# Nanobody swaps against a four helix bundle protein

The target, a four helix bundle protein from Chitinophagaceae (possibly one domain of it): MENKYVDLEQRTERFSLAIRDFCVKIKKDTINLEYIKQVVRSAGSVGANYIEANDGLGNKDKKMKIRISKKEAKESAYWLRHVLVYEKVDLEKIKLELISEAQQLVLIFAAILRKLDD

The starting nanobody, numbered sequentially rather than by an antibody scheme: QVQLVESGGGLVQPGGSLRLSCAASGFTLTEANMYWVRQAPGKGPEWLSHMHYDGSIIKYTDSVKGRFTISRDNAKNTLYLQMNSLKPDDTAVYYCVAFIEKEPFGEYWGQGTQVTVSS

Backbone model:
Amino acid sequence: MENKYVDLEQRTERFSLAIRDFCVKIKKDTINLEYIKQVVRSAGSVGANYIEANDGLGNKDKKMKIRISKKEAKESAYWLRHVLVYEKVDLEKIKLELISEAQQLVLIFAAILRKLDD
Amino acid sequence: QVQLVESGGGLVQPGGSLRLSCAASGFTLTEANMYWVRQAPGKGPEWLSHMHYDGSIIKYTDSVKGRFTISRDNAKNTLYLQMNSLKPDDTAVYYCVAFIEKEPFGEYWGQGTQVTVSS
């Protein structure tokens, strides 16, 4: 797996779609529906803000959008921990992998922000 | 109270091996997703490997896959990175990073340990 910034728009889109696909598989009860709404929104916002950051902004505005992308990635991991998979082992494994991907995105955005501060 | 202390770095010849340690305090490794990250001179941090809190998922970036192995000792509350077949391009400061399950909005970084691969 590669930590290239040029592919990051595609990677954030894949993350949002993987969250969608996971949410399709989980039980829709009143409680889970609220968590699904939150995580689908936050996961989509990661890429949306990163695309905006790349859209010709000045350095301060670019940093602001990347900080938002990082925040939304943290929030996605947060909402994933709340989703109930009712002890289904395969769904639990997928959830943990998605949390890990969200955390990898946090680290990538942290690295970009540190470089922009140079 | 959360603290991560890396050790085990040093100078090694190309092809050599090192084992890095990350001693954790203020939390238990089974409460956290743990990452190894490195920063080479003049470059931003690069994710290398991670392990989920229950040990069930272990991943590596392509450049270290097959050469580096992440592991942990829960009794010593210590994370490890076994680095084999080291190359000059592996020269960097190596950090461990923790995402603690009960603290969802923070990542904790150690202060790093220097690894230098040179003839």

All structures and changes in binding described here came from prediction, not measurement.

## 1. Positions 53 and 99

The first mutant swapped Y to P at position 53 and F to M at position 99, and was predicted to bind worse than the starting design. The binder's Y53, in CDR2, had made no lasting contact, whereas its F99, in CDR3, had packed against the target's Q103, V106 and L107. The mutant could not be placed reliably on the target. Trading a rigid ring for a flexible chain may have loosened that packing, but the two swaps were not separated.

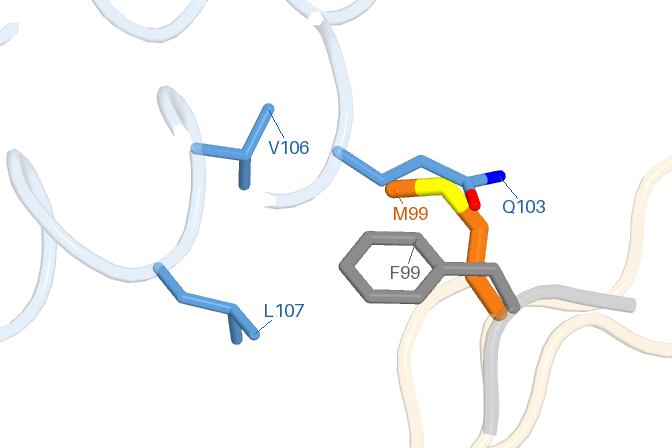
F to M at position 99, laid onto the earlier pose, with the old side chain gray, the new one orange and the target's Q103, V106 and L107 blue. Dashes in these pictures mark polar contacts in a single prediction; a bond that most other predictions lack is treated as absent in the text.

## 2. Positions 57 and 99

Swapping I to W at position 57 and F to L at position 99 was predicted to weaken binding. The binder's I57, in CDR2, had rested on the target's L96. Both new residues were hydrophobic, but one added bulk and the other removed the ring beside the target's V106 and L107. With the resulting pose uncertain, either could have been responsible.

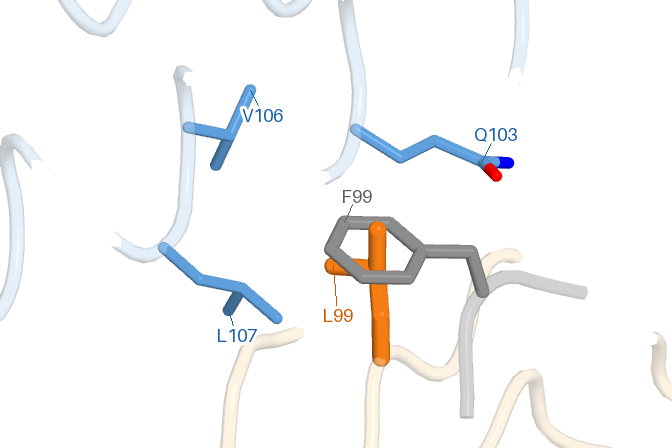
F to L at position 99, with the target's Q103, V106 and L107.

## 3. Positions 56 and 99

A mutant combining S to T at position 56 with F to L at position 99 underperformed badly in silico. The binder's S56, in CDR2, had no regular partner on the target, and no dependable pose emerged. Suspicion fell on position 99, changed in each mutant so far, though never alone.

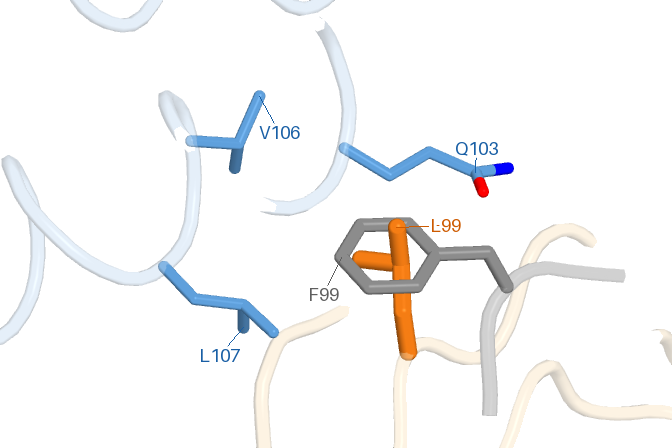
F to L at position 99, beside the target's Q103, V106 and L107.

## 4. Position 107

The single swap of E to F at position 107 was far inferior by the score. The binder's E107, in CDR3, had formed salt bridges with the target's K70 and K74. Phenylalanine had no charge to offer these lysines, which probably explained why the complex could no longer be modelled with confidence.

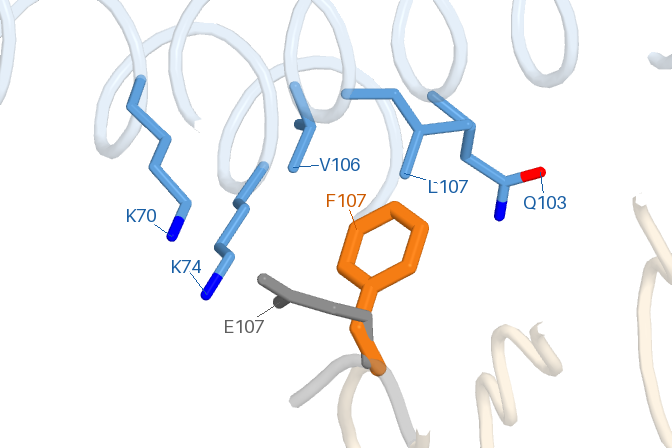
E to F at position 107, laid onto the earlier pose, with the target's K70, K74, Q103, V106 and L107.

## 5. Positions 35 and 107

With Y to V at position 35 and E to Q at position 107, the nanobody was predicted to bind much worse. The binder's Y35, in CDR1, had hydrogen bonded to the target's S100 and Q103 and packed on Q103, Q104 and L107. Valine lacked its reach and its hydroxyl, while glutamine kept the shape of the binder's E107 without the charge. Either loss could have left the pose unresolved. The starting design remained the incumbent.

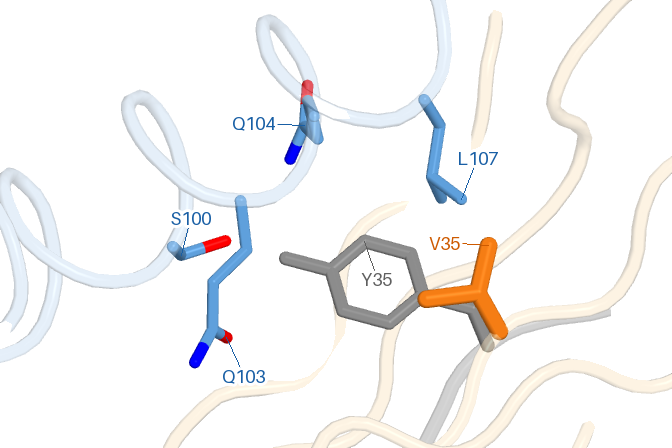
Y to V at position 35, with the target's S100, Q103, Q104 and L107.

## 6. Positions 33 and 57

Swapping N to H at position 33 and I to F at position 57 was predicted to strengthen binding. In CDR1, the binder's H33 still packed on the target's Q103, although the asparagine's hydrogen bond to it was gone. The binder's F57 kept the contact with the target's L96 and also reached E97. The broader ring may have covered more of this helix, but neither swap was tested alone. Both were carried forward in the new incumbent.

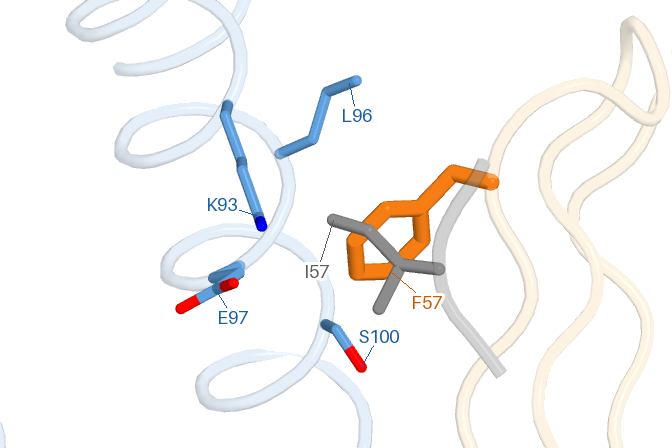
I to F at position 57, with the target's K93, L96, E97 and S100.

## 7. Position 35

Changing Y to K at position 35 was predicted to weaken binding sharply. In the incumbent, the binder's Y35 had hydrogen bonded to the target's Q103 and the backbone of S100, and lain against Q103 and L107. The mutant found no trustworthy pose. Lysine could donate hydrogen bonds, but it probably fitted poorly because it lacked a flat face and brought a charge near a leucine.

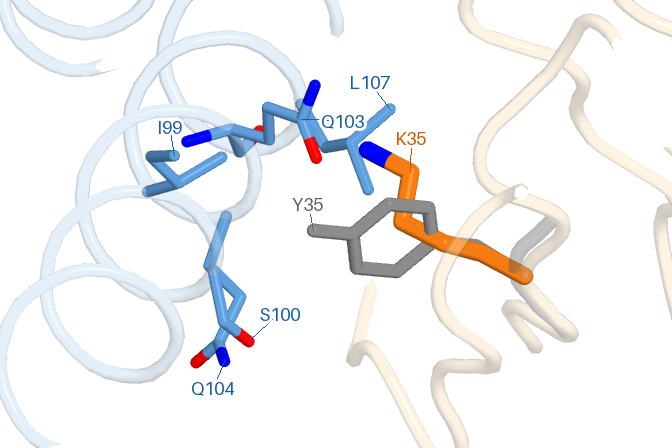
Y to K at position 35, laid onto the earlier pose, with the target's I99, S100, Q103, Q104 and L107.

## 8. Position 101

The mutant with E to Y at position 101 was greatly inferior by the score. The binder's E101, in CDR3, had met the target's R81 through a salt bridge, packing and a backbone hydrogen bond. Tyrosine could in principle stack on arginine, but no convincing arrangement appeared, suggesting that the negative charge mattered.

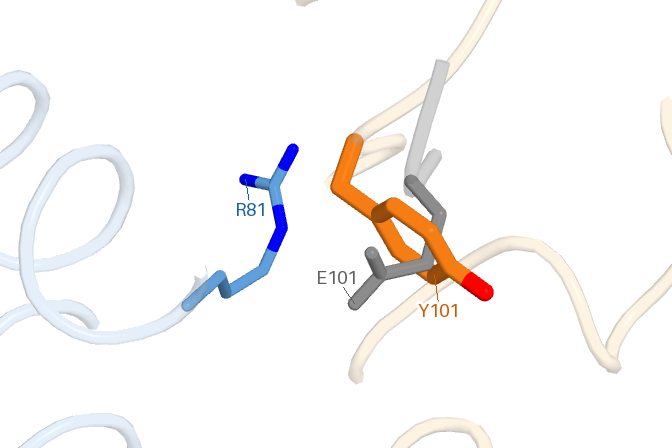
E to Y at position 101, with the target's R81.

## 9. Position 99

Made alone, F to L at position 99 was predicted to bind far worse than the incumbent, and its placement was uncertain. This isolated the swap shared by mutants 2 and 3 and suggested that it had contributed to their losses. Hydrophobicity alone was apparently not enough: the target's Q103, V106 and L107 seemed to need the broad ring of the binder's F99.

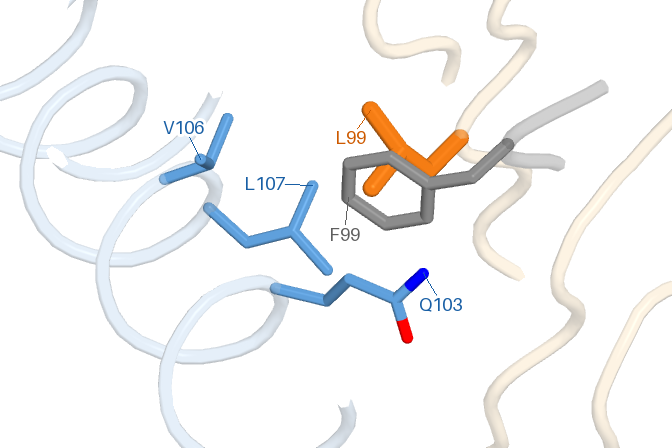
F to L at position 99, next to the target's Q103, V106 and L107.

## 10. Positions 35 and 106

A mutant carrying Y to W at position 35 and G to D at position 106 outperformed the incumbent in silico. The binder's W35 lost the hydrogen bond to the backbone of the target's S100 but kept one to Q103, and its packing spread from Q103 and L107 to include S100 and Q104. Unlike valine or lysine, it offered both an aromatic face and a hydrogen bond donor.

In CDR3, the binder's D106 only grazed the target's K74, as glycine had, though its charge may have suited that lysine. The contacts pointed to tryptophan without proving it responsible. Both swaps joined the incumbent.

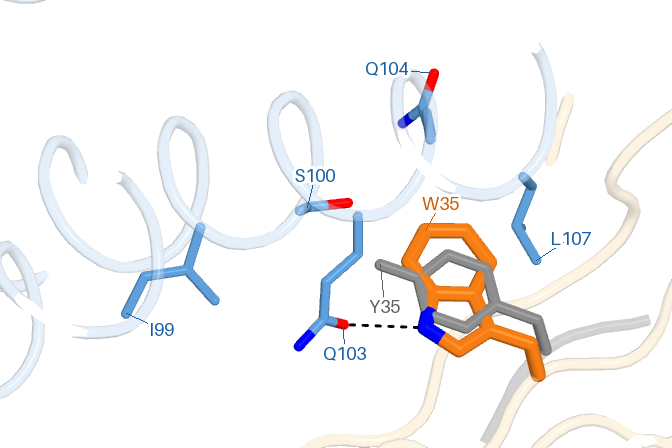
Y to W at position 35, with the target's I99, S100, Q103, Q104 and L107.

## 11. Positions 99 and 104

Pairing F to N at position 99 with P to V at position 104 was predicted to weaken binding greatly. Asparagine put a small polar group where a ring had met the target's V106 and L107. Valine replaced a proline that had packed on the target's Y78 and may have stiffened CDR3. No pose was well supported, and the cost could not be divided between the swaps.

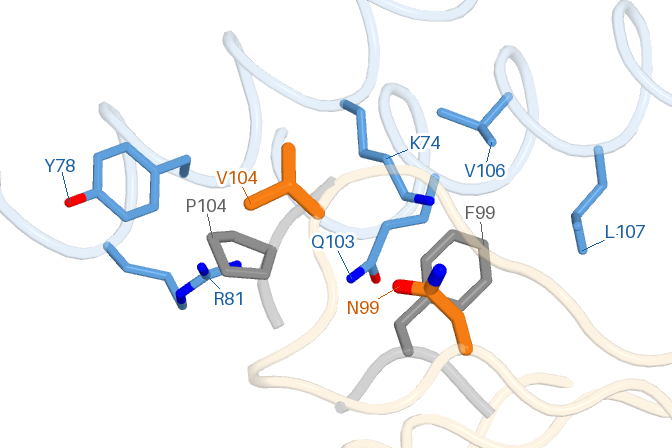
F to N at position 99 and P to V at position 104, with the target's K74, Y78, R81, Q103, V106 and L107.

## 12. Positions 99 and 101

The mutant with F to I at position 99 and E to Q at position 101 underperformed by a wide margin in silico. It gave up both the ring against the target's Q103, V106 and L107 and the charge paired with R81. Its binding mode was unclear, as with earlier single swaps at each position, so both changes plausibly contributed.

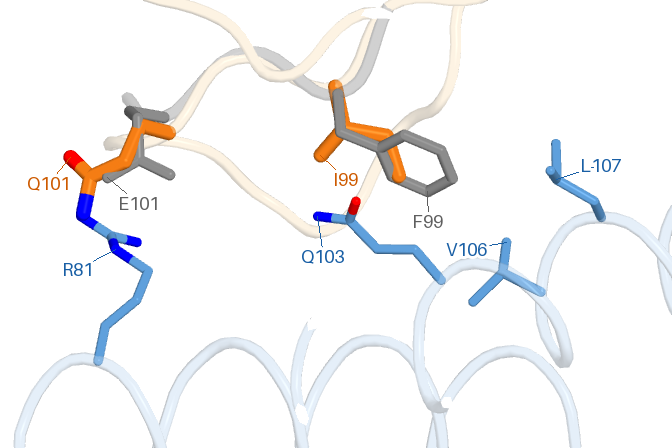
F to I at position 99 and E to Q at position 101, laid onto the earlier pose, with the target's R81, Q103, V106 and L107.

## 13. Position 107

Swapping E to K at position 107 gave a mutant predicted to bind much worse. The binder's E107 had bridged the target's K70 and K74 and packed on V106. A lysine there would be expected to repel both bridging partners, and no credible pose was found. Aromatic, amide and basic replacements had now all appeared in losing mutants, consistent with a need for an acid.

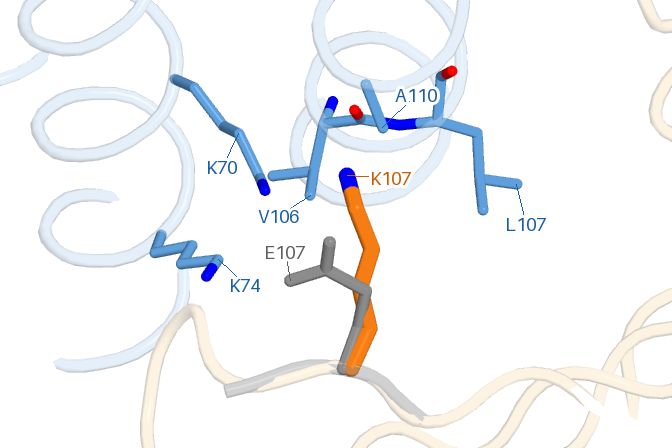
E to K at position 107, laid onto the earlier pose, with the target's K70, K74, V106, L107 and A110.

## 14. Positions 101 and 105

Together, E to D at position 101 and F to L at position 105 were inferior by the score. The binder's D101 kept the packing and salt bridge with the target's R81, so the shorter acid could still reach. The binder's F105, in CDR3, had packed on the target's E75 and made a backbone hydrogen bond to K74, whereas L105 merely brushed K74.

Nearby, the binder's D106 gained a backbone hydrogen bond to the target's K74, while the binder's E107 lost its salt bridge to that lysine. The loop may have shifted unfavorably, through either swap or both.

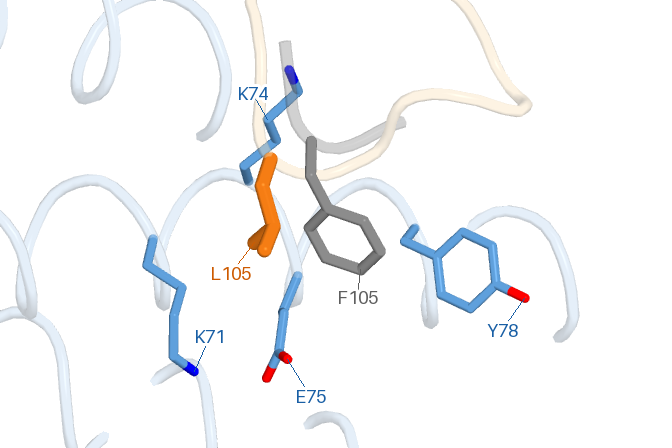
F to L at position 105, with the target's K71, K74, E75 and Y78.

## 15. Positions 57 and 106

Changing F to A at position 57 and D to Q at position 106 was predicted to weaken binding. The binder's F57 had covered the target's L96 and E97, but alanine scarcely reached L96. The binder's Q106, like the aspartate, made only glancing contact with the target's K74. Lost packing was the more visible explanation, although the lost charge may also have counted. The incumbent was still mutant 10.

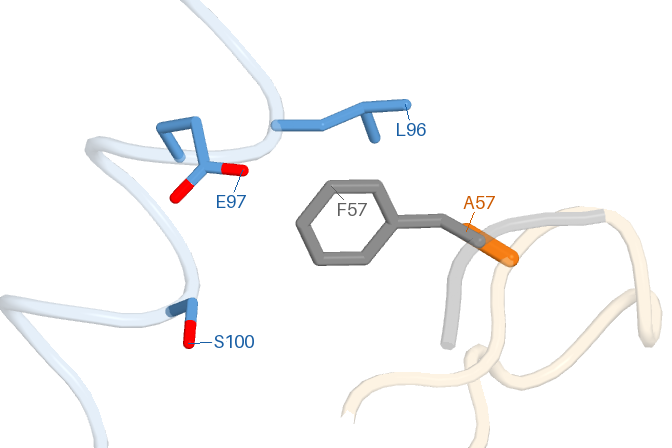
F to A at position 57, with the target's L96, E97 and S100.

## 16. Position 53

On its own, Y to P at position 53 was predicted to strengthen binding greatly, and the mutant became the incumbent. Neither residue made a persistent contact with the target, so the contacts did not explain the gain. Proline restricts the backbone and might have steadied CDR2. The same swap had been part of mutant 1, which cast more suspicion on that mutant's F to M at position 99, although the surrounding design had since changed.

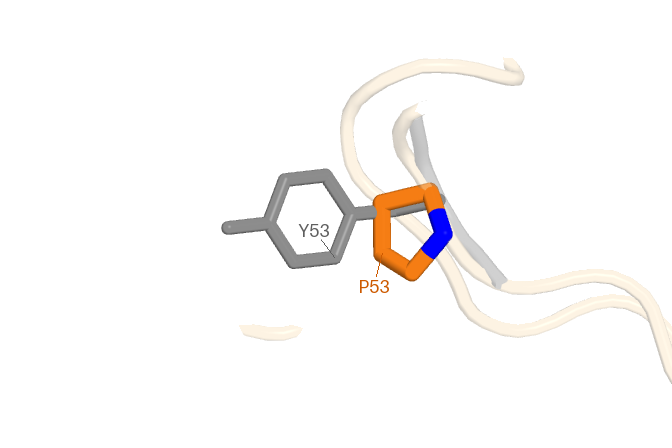
Y to P at position 53, with no target residue close enough to be drawn.

## What the predictions favored

Mutant 16 was the best design overall, with a confidently modelled interface and far better predicted binding than the start. It carried the new residues H33, W35, P53, F57 and D106.

Its sequence: QVQLVESGGGLVQPGGSLRLSCAASGFTLTEAHMWWVRQAPGKGPEWLSHMHPDGSFIKYTDSVKGRFTISRDNAKNTLYLQMNSLKPDDTAVYYCVAFIEKEPFDEYWGQGTQVTVSS

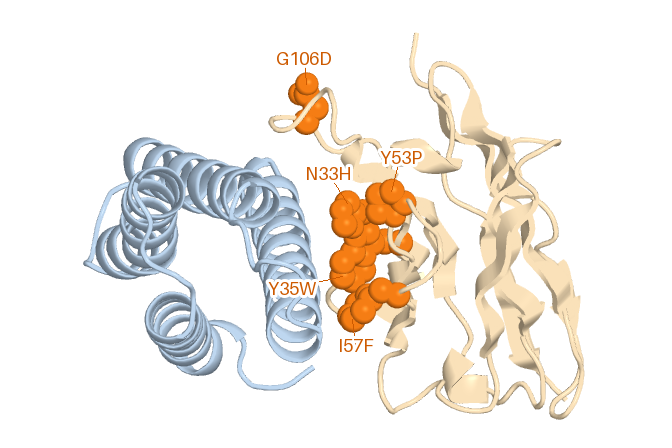
The final complex, with the target pale blue, the binder pale orange and the side chains that differ from the start as orange spheres.

The predictions favored aromatic side chains along the target's helical surface from L96 to L107. The binder's F99 covered the target's Q103, V106 and L107, and every mutant replacing it fell behind. Position 35 suited an aromatic hydrogen bond donor facing the target's Q103, with tryptophan in the best design. The binder's F57 covered the target's L96 and E97, though its benefit was never isolated.

They also favored acids at binder positions 101 and 107, facing the target's R81 and its K70 and K74 respectively, and proline at binder position 53 despite its lack of contacts. Positions never varied supplied further contacts, including hydrogen bonds from the binder's W47 and H50 to the target's Q104 and S100, and a salt bridge from the binder's K59 to the target's E97.

The swaps to avoid, by these predictions, were those that removed the ring at binder position 35 or 99, or neutralized or reversed the charge at 101 or 107. Replacing the binder's P104 or F105, or shrinking its F57, was also disfavored, but only in paired swaps.